# Mutations in a minibinder against ribosomal protein uS9

The target is small ribosomal subunit protein uS9.

Target sequence: MEKYYATGKRKTAVARVWVWQGEGNININKQTLDEYFGGLEEAKLKILYPLNLVGLNSKIDVYATVKGGGIMAQAEALRHGISKALVEYDPNLRATLKPLGLLSRDARAKERKKYGRKKARKSFQWSKR

Starting binder sequence: PSREELEAMAARLDRREIELLRMIERVEAENPGGSPEGERLKRAAKRVDAAAEEVHNRIFNLL

Modelled complex:
């Protein structure tokens, strides 16, 4: 079975995600979504969102590892990685996923700084400040 | 390289990537407008991430 890989990141959390055609099973750090996140429903909804958005929640299996960061950062890293892996699986999904910001990691760069105008990108902020 | 060797490489690369991300977080908090150290760390993190991706994919493809 062909598997599609991507890495997702949020703050210091890193998720490594593999997806393939399957039955909708999700495995995170060798646990189910409910086992790993427990009662943190917001986290679970974030992770399911890209799959539900593109209608693949019962058609794609997900295997992921996640390390680093806090638990909500891990959920966001997983969402990012799943979204990127879905684009590897079906490039046509980029048109749905990209406008919602699901393919870029959060650019809190502290948010940083700015473009526009004024500077070369030395201490880079990959999104607008 | 054997599966065990690849898994050891992957574990080292994962630890290094997380370490670099933590260092970047500290440097960015100290330098909100950016810094040469932060940029060097980001480049290193990108290299480690690419290496980790390759190794993890090789492990996964071994079944």
């Amino acid at each position: 079975m062909e598997k599609y890989y991507a890495t997702g990141k949020r703050k210091t959390a890193v998720a490594r995600v593999w997806v393939w055609q399957g039955e909708g099973n999700i495995n995170i750090n060798k646990q189910t979504l409910d086992e790993y996140f427990g009662g943190l429903e917001e986290a679970k909804l974030k992770i399911l969102y890209p799959l539900n958005l593109v209608g693949l929640n019962s058609k794609i299996d997900v295997y992921a590892t996640v390390k680093g960061g806090g638990i909500m950062a891990q959920a966001e890293a997983l969402r990012h990685g799943i979204s990127k892996a879905l684009v590897e699986y079906d490039p046509n999904l980029r048109a749905t996923l990209k406008p919602l910001g699901l393919l870029s990691r959060d650019a809190r760069a502290k948010e940083r700084k700015k473009y526009g105008r004024k500077k070369a990108r030395k201490s880079f902020q990959w999104s607008k400040r | 390289p054997s599966r065990e060797e690849l898994e050891a490489m992957a574990a080292r690369l994962d630890r290094r990537e997380i370490e670099l991300l933590r260092m970047i977080e500290r440097v960015e908090a100290e330098n909100p407008g950016g810094s040469p150290e932060g940029e060097r760390l980001k480049r290193a993190a990108k290299r480690v991430d690419a290496a980790a991706e390759e190794v993890h994919n090789r492990i996964f493809n071994l079944l």

Every structure and binding outcome here comes from computation rather than experiment.

## Side chains along the two helices

With L21N, the binder is expected to bind less tightly. Leu21, in the binder's first helix, rests against target Thr12, whereas the asparagine variant cannot be placed reliably on the target. A smaller, polar amide probably substitutes poorly for leucine against the threonine's methyl group. Leu21 stays.

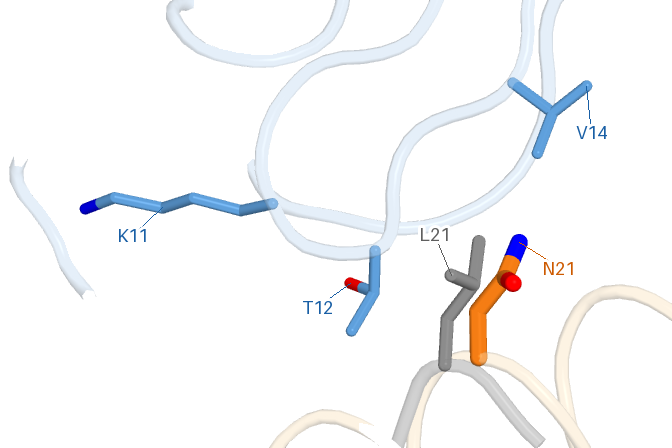
L21N beside target Lys11, Thr12 and Val14, with the old side chain in gray, the new one in orange and target residues in blue. The close-ups each come from a single predicted structure, whose polar contacts are dashed; only those that persist from model to model count as bonds in the text.

As a result of N57E, some predicted affinity toward the target is lost. Asn57, in the binder's second helix, forms a hydrogen bond with target Trp18. Glutamate could also accept such a bond, but its extra length and charge may fit poorly beside the ring. The variant has no dependable binding geometry, and Asn57 is retained.

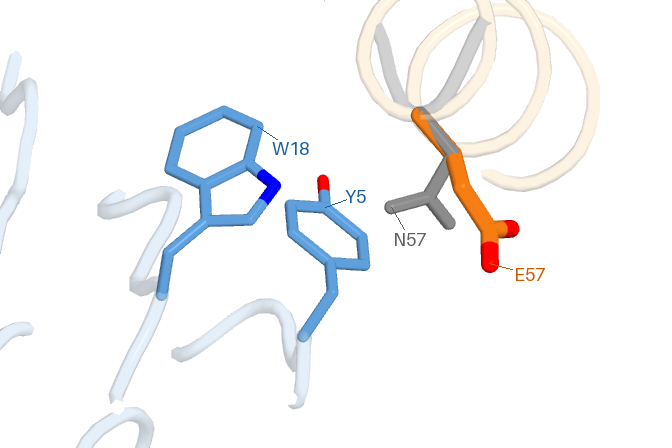
N57E, laid onto the earlier design's pose, with target Tyr5 and Trp18.

Consider E28Y, which tends to worsen modelled binding. Glu28 in the first helix has no consistent partner on the target, and the tyrosine variant's placement is uncertain. The contacts do not explain the loss, and the mutation is dropped.

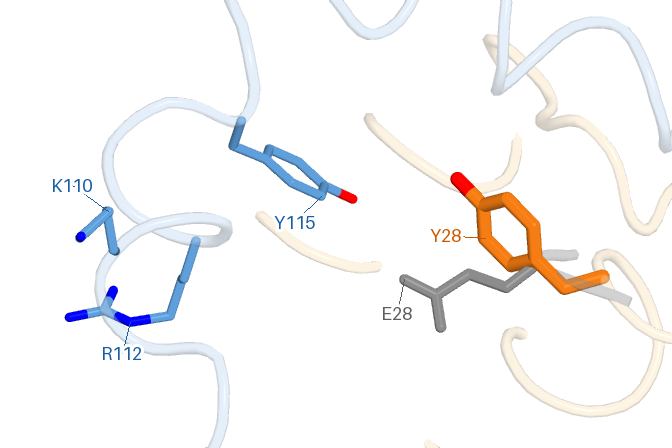
E28Y with target Lys110, Arg112 and Tyr115.

The D49I variant is predicted to bind far less avidly than the parent sequence. Asp49 in the second helix forms a salt bridge with target Lys9. Isoleucine cannot pair with that charge, which may be why the variant finds no well-defined position on the target. Asp49 is kept.

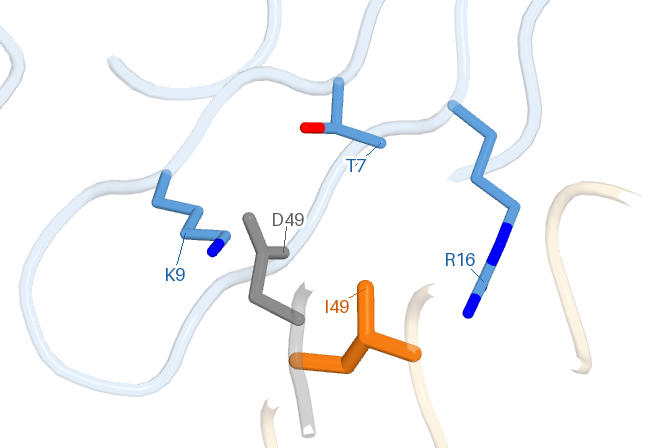
D49I with target Thr7, Lys9 and Arg16.

Per the model, A52R sharply lowers affinity for the target. Ala52 in the second helix only grazes target Arg16, and no reliable complex emerges once it becomes arginine. A long side chain may crowd this spot, with repulsion between the arginines a possible added cost. The parent sequence is unchanged.

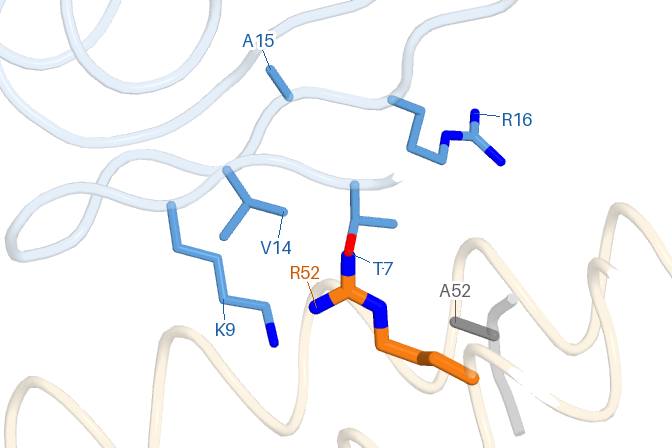
A52R with target Thr7, Lys9, Val14, Ala15 and Arg16.

Introduced into the binder, E25L improves the computed affinity. Glu25 in the first helix makes only glancing contact with target Thr12, while leucine nestles against both Lys11 and Thr12. Binder Ile18 also gains contact with target Gly68. Leucine plausibly suits the nonpolar parts of this target loop, namely the lysine's carbon chain and the threonine's methyl group. E25L is carried forward.

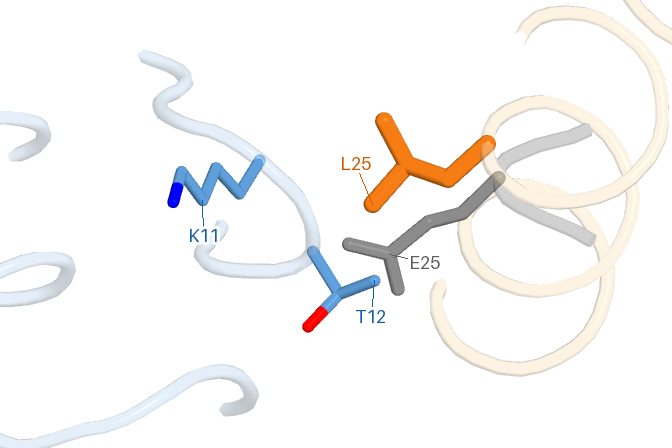
E25L with target Lys11 and Thr12.

With E54R, the binder is expected to bind more tightly. Neither glutamate nor arginine at this second-helix position makes a lasting contact with the target, so the contacts offer no explanation. An effect on the binder's own helix is possible. E54R joins E25L in the parent sequence.

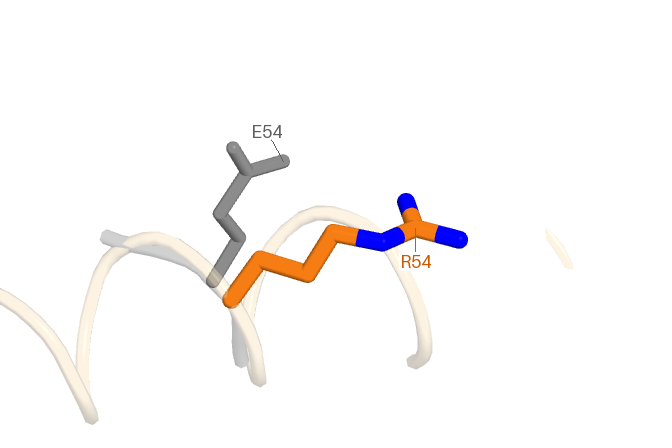
E54R, with no target residue close enough to be drawn.

## The target's strands around Arg16

As a result of E17Q, predicted affinity falls steeply. Glu17 in the first helix forms salt bridges with target Lys9 and Arg16 and lies against Val14. Glutamine keeps the Val14 contact and hydrogen-bonds to Arg16, but the salt bridges disappear, as does one that binder Asp49 makes with Arg16 in the parent sequence. Because the two side chains are similar in size, charge is the likely requirement. Glu17 stays.

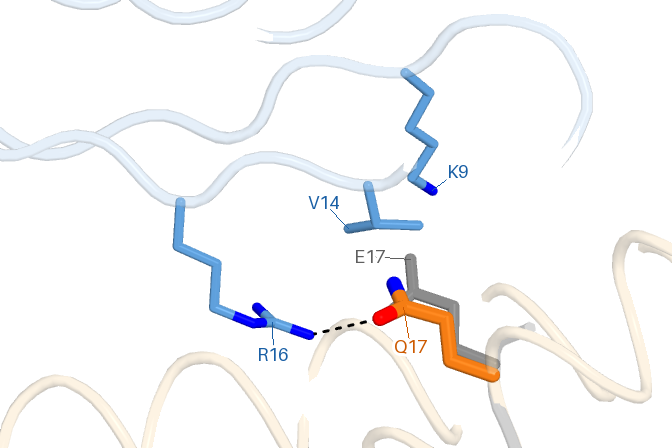
E17Q with target Lys9, Val14 and Arg16.

Consider A52E, which greatly worsens modelled binding. Glutamate might seem a good partner for target Arg16, which binder Ala52 just brushes, yet the variant cannot be positioned with confidence. Since arginine also fares badly here, limited space is a better explanation than the sign of the charge. Alanine is retained.

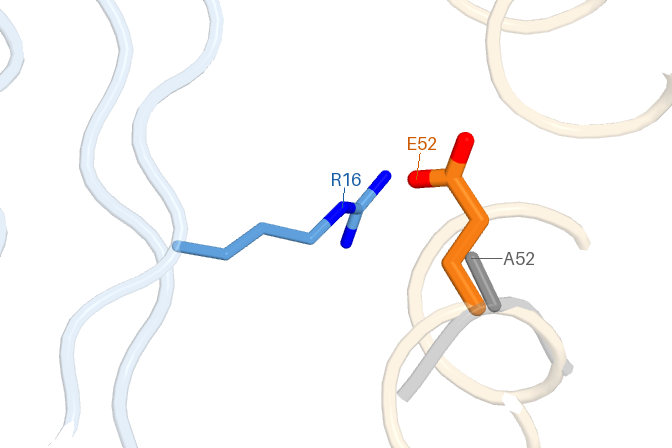
A52E, laid onto the earlier design's pose, with target Arg16.

The E53D variant is predicted to bind far more avidly than the parent sequence. Glu53 in the second helix leans on target Tyr5. Aspartate preserves that contact and adds a hydrogen bond to Tyr5 and a salt bridge with target Arg16. In turn, Arg16 gives up its salt bridge with binder Asp14 and its hydrogen bond with binder His56. The shorter side chain appears to place its carboxylate well enough to outweigh those losses. E53D is carried forward.

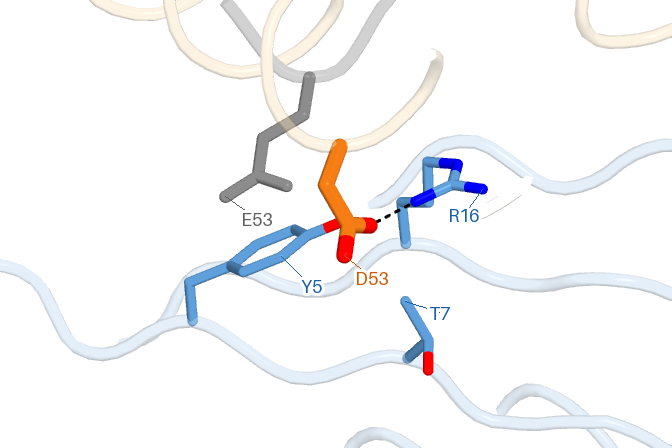
E53D with target Tyr5, Thr7 and Arg16.

## The loop between the binder's helices

Per the model, G33I probably does little to affinity for the target. Binder Gly33 has no regular partner there, while isoleucine reaches target Lys113 and the binder shifts position. The added contact brings no evident net benefit, so Gly33 remains.

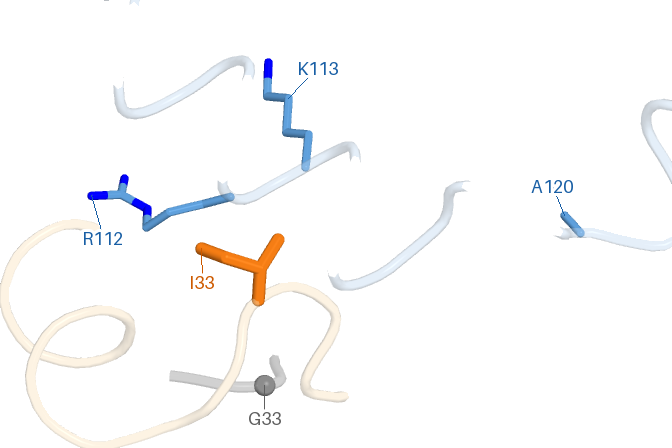
G33I with target Arg112, Lys113 and Ala120.

Introduced into the binder, N31W leaves the computed affinity roughly conserved. The binder again shifts, but neither asparagine nor tryptophan at this loop position engages the target consistently. The large ring seems to have no target surface to settle on, and the mutation is not adopted.

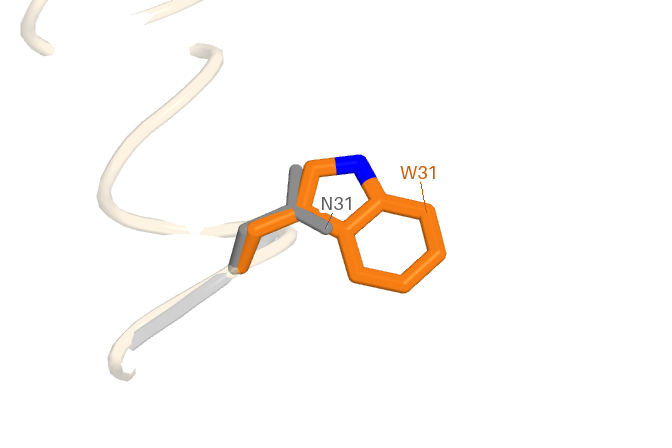
N31W, with the old binder laid onto the new pose and no target residue close enough to be drawn.

## The helix surfaces facing the target

With D53M, the binder is expected to bind much less tightly. Methionine touches target Tyr5 and Arg16 but lacks the hydrogen bond and salt bridge that aspartate makes with them. The binder moves, its Asp14 regains the salt bridge with Arg16, and its Asn57 no longer rests on target Trp18. Together with E53D, this suggests that the site rewards a precisely placed carboxylate more than packing alone. Asp53 is kept.

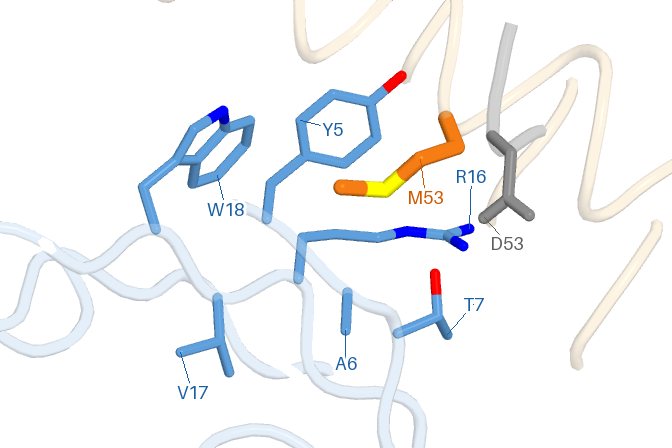
D53M with target residues including Tyr5, Thr7, Arg16 and Trp18.

As a result of L21K, much of the predicted affinity is lost. Lysine keeps leucine's contact with target Thr12 and also reaches Val14, but it brings a positive charge close to target Arg105. Binder Glu17 meanwhile loses its contact with Val14. Repulsion probably contributes, and the earlier loss with neutral asparagine points to a broader preference for a nonpolar side chain. Leu21 stays.

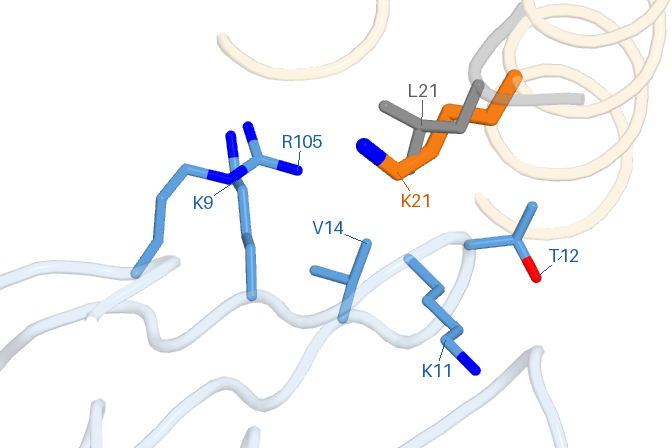
L21K with target Lys9, Lys11, Thr12, Val14 and Arg105.

Consider F60V, which leaves modelled binding about the same. Phe60, near the end of the second helix, sits against target Lys3, Trp18, Trp20 and Tyr63. Valine loses only the Trp20 contact, so a smaller hydrophobic group appears sufficient for this largely aromatic patch. With no gain, the parent sequence keeps Phe60.

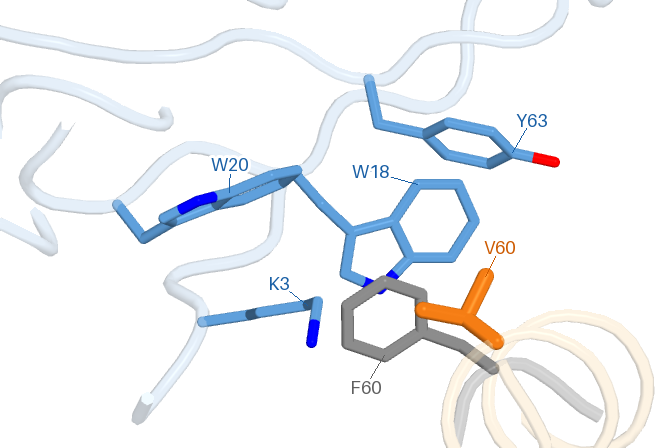
F60V with target Lys3, Trp18, Trp20 and Tyr63.

The A52R variant, now made alongside E25L, E53D and E54R, is predicted to bind far less avidly than the parent sequence. Alanine's light contact with target Arg16 again gives way to an ill-defined complex. The accumulated mutations apparently make no room for a long side chain here, and Ala52 is retained.

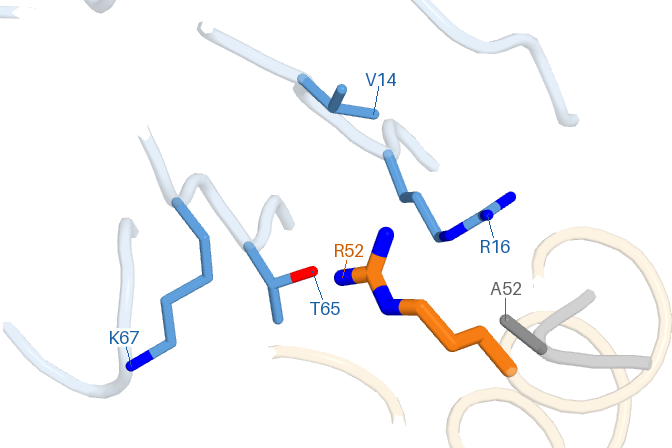
A52R with target Val14, Arg16, Thr65 and Lys67.

## The interface as a whole

The best design carries E25L, E53D and E54R. It is predicted to bind far better than the starting sequence, and its interface is modelled with confidence.

Final binder sequence: PSREELEAMAARLDRREIELLRMILRVEAENPGGSPEGERLKRAAKRVDAAADRVHNRIFNLL

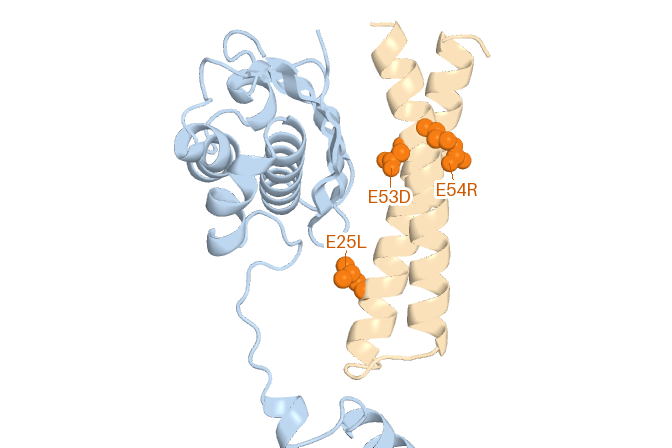
The whole final complex, with the target in pale blue, the binder in pale orange and the side chains that differ from the start as orange spheres.

The predictions favor a binder that presents carboxylates to the target's basic strands. Binder Glu17 and Asp49 each pair with target Lys9 and Arg16, while binder Asp53 links target Tyr5 and Arg16. Each neutral replacement tried at these positions is very costly, and at position 53 aspartate does far better than the longer glutamate.

Around this charged center, the predictions favor nonpolar packing. Binder Leu21 meets target Thr12 and Leu25 meets Lys11, with binder Ile18 against target Lys67 and Gly68. On the aromatic side, binder His56 and Asn57 engage target Trp18, and position 57 prefers its neutral amide to glutamate. Position 60 accepts either phenylalanine or valine. Binder Arg54 is favored over glutamate, and Glu28 over tyrosine, for reasons the contacts do not reveal, while the bulkier loop residues tried add nothing clear.

The changes to avoid, according to the predictions, are removing the negative charge at binder position 17, 49 or 53, placing a polar or positive side chain at position 21, and replacing the small Ala52 with a long side chain of either charge.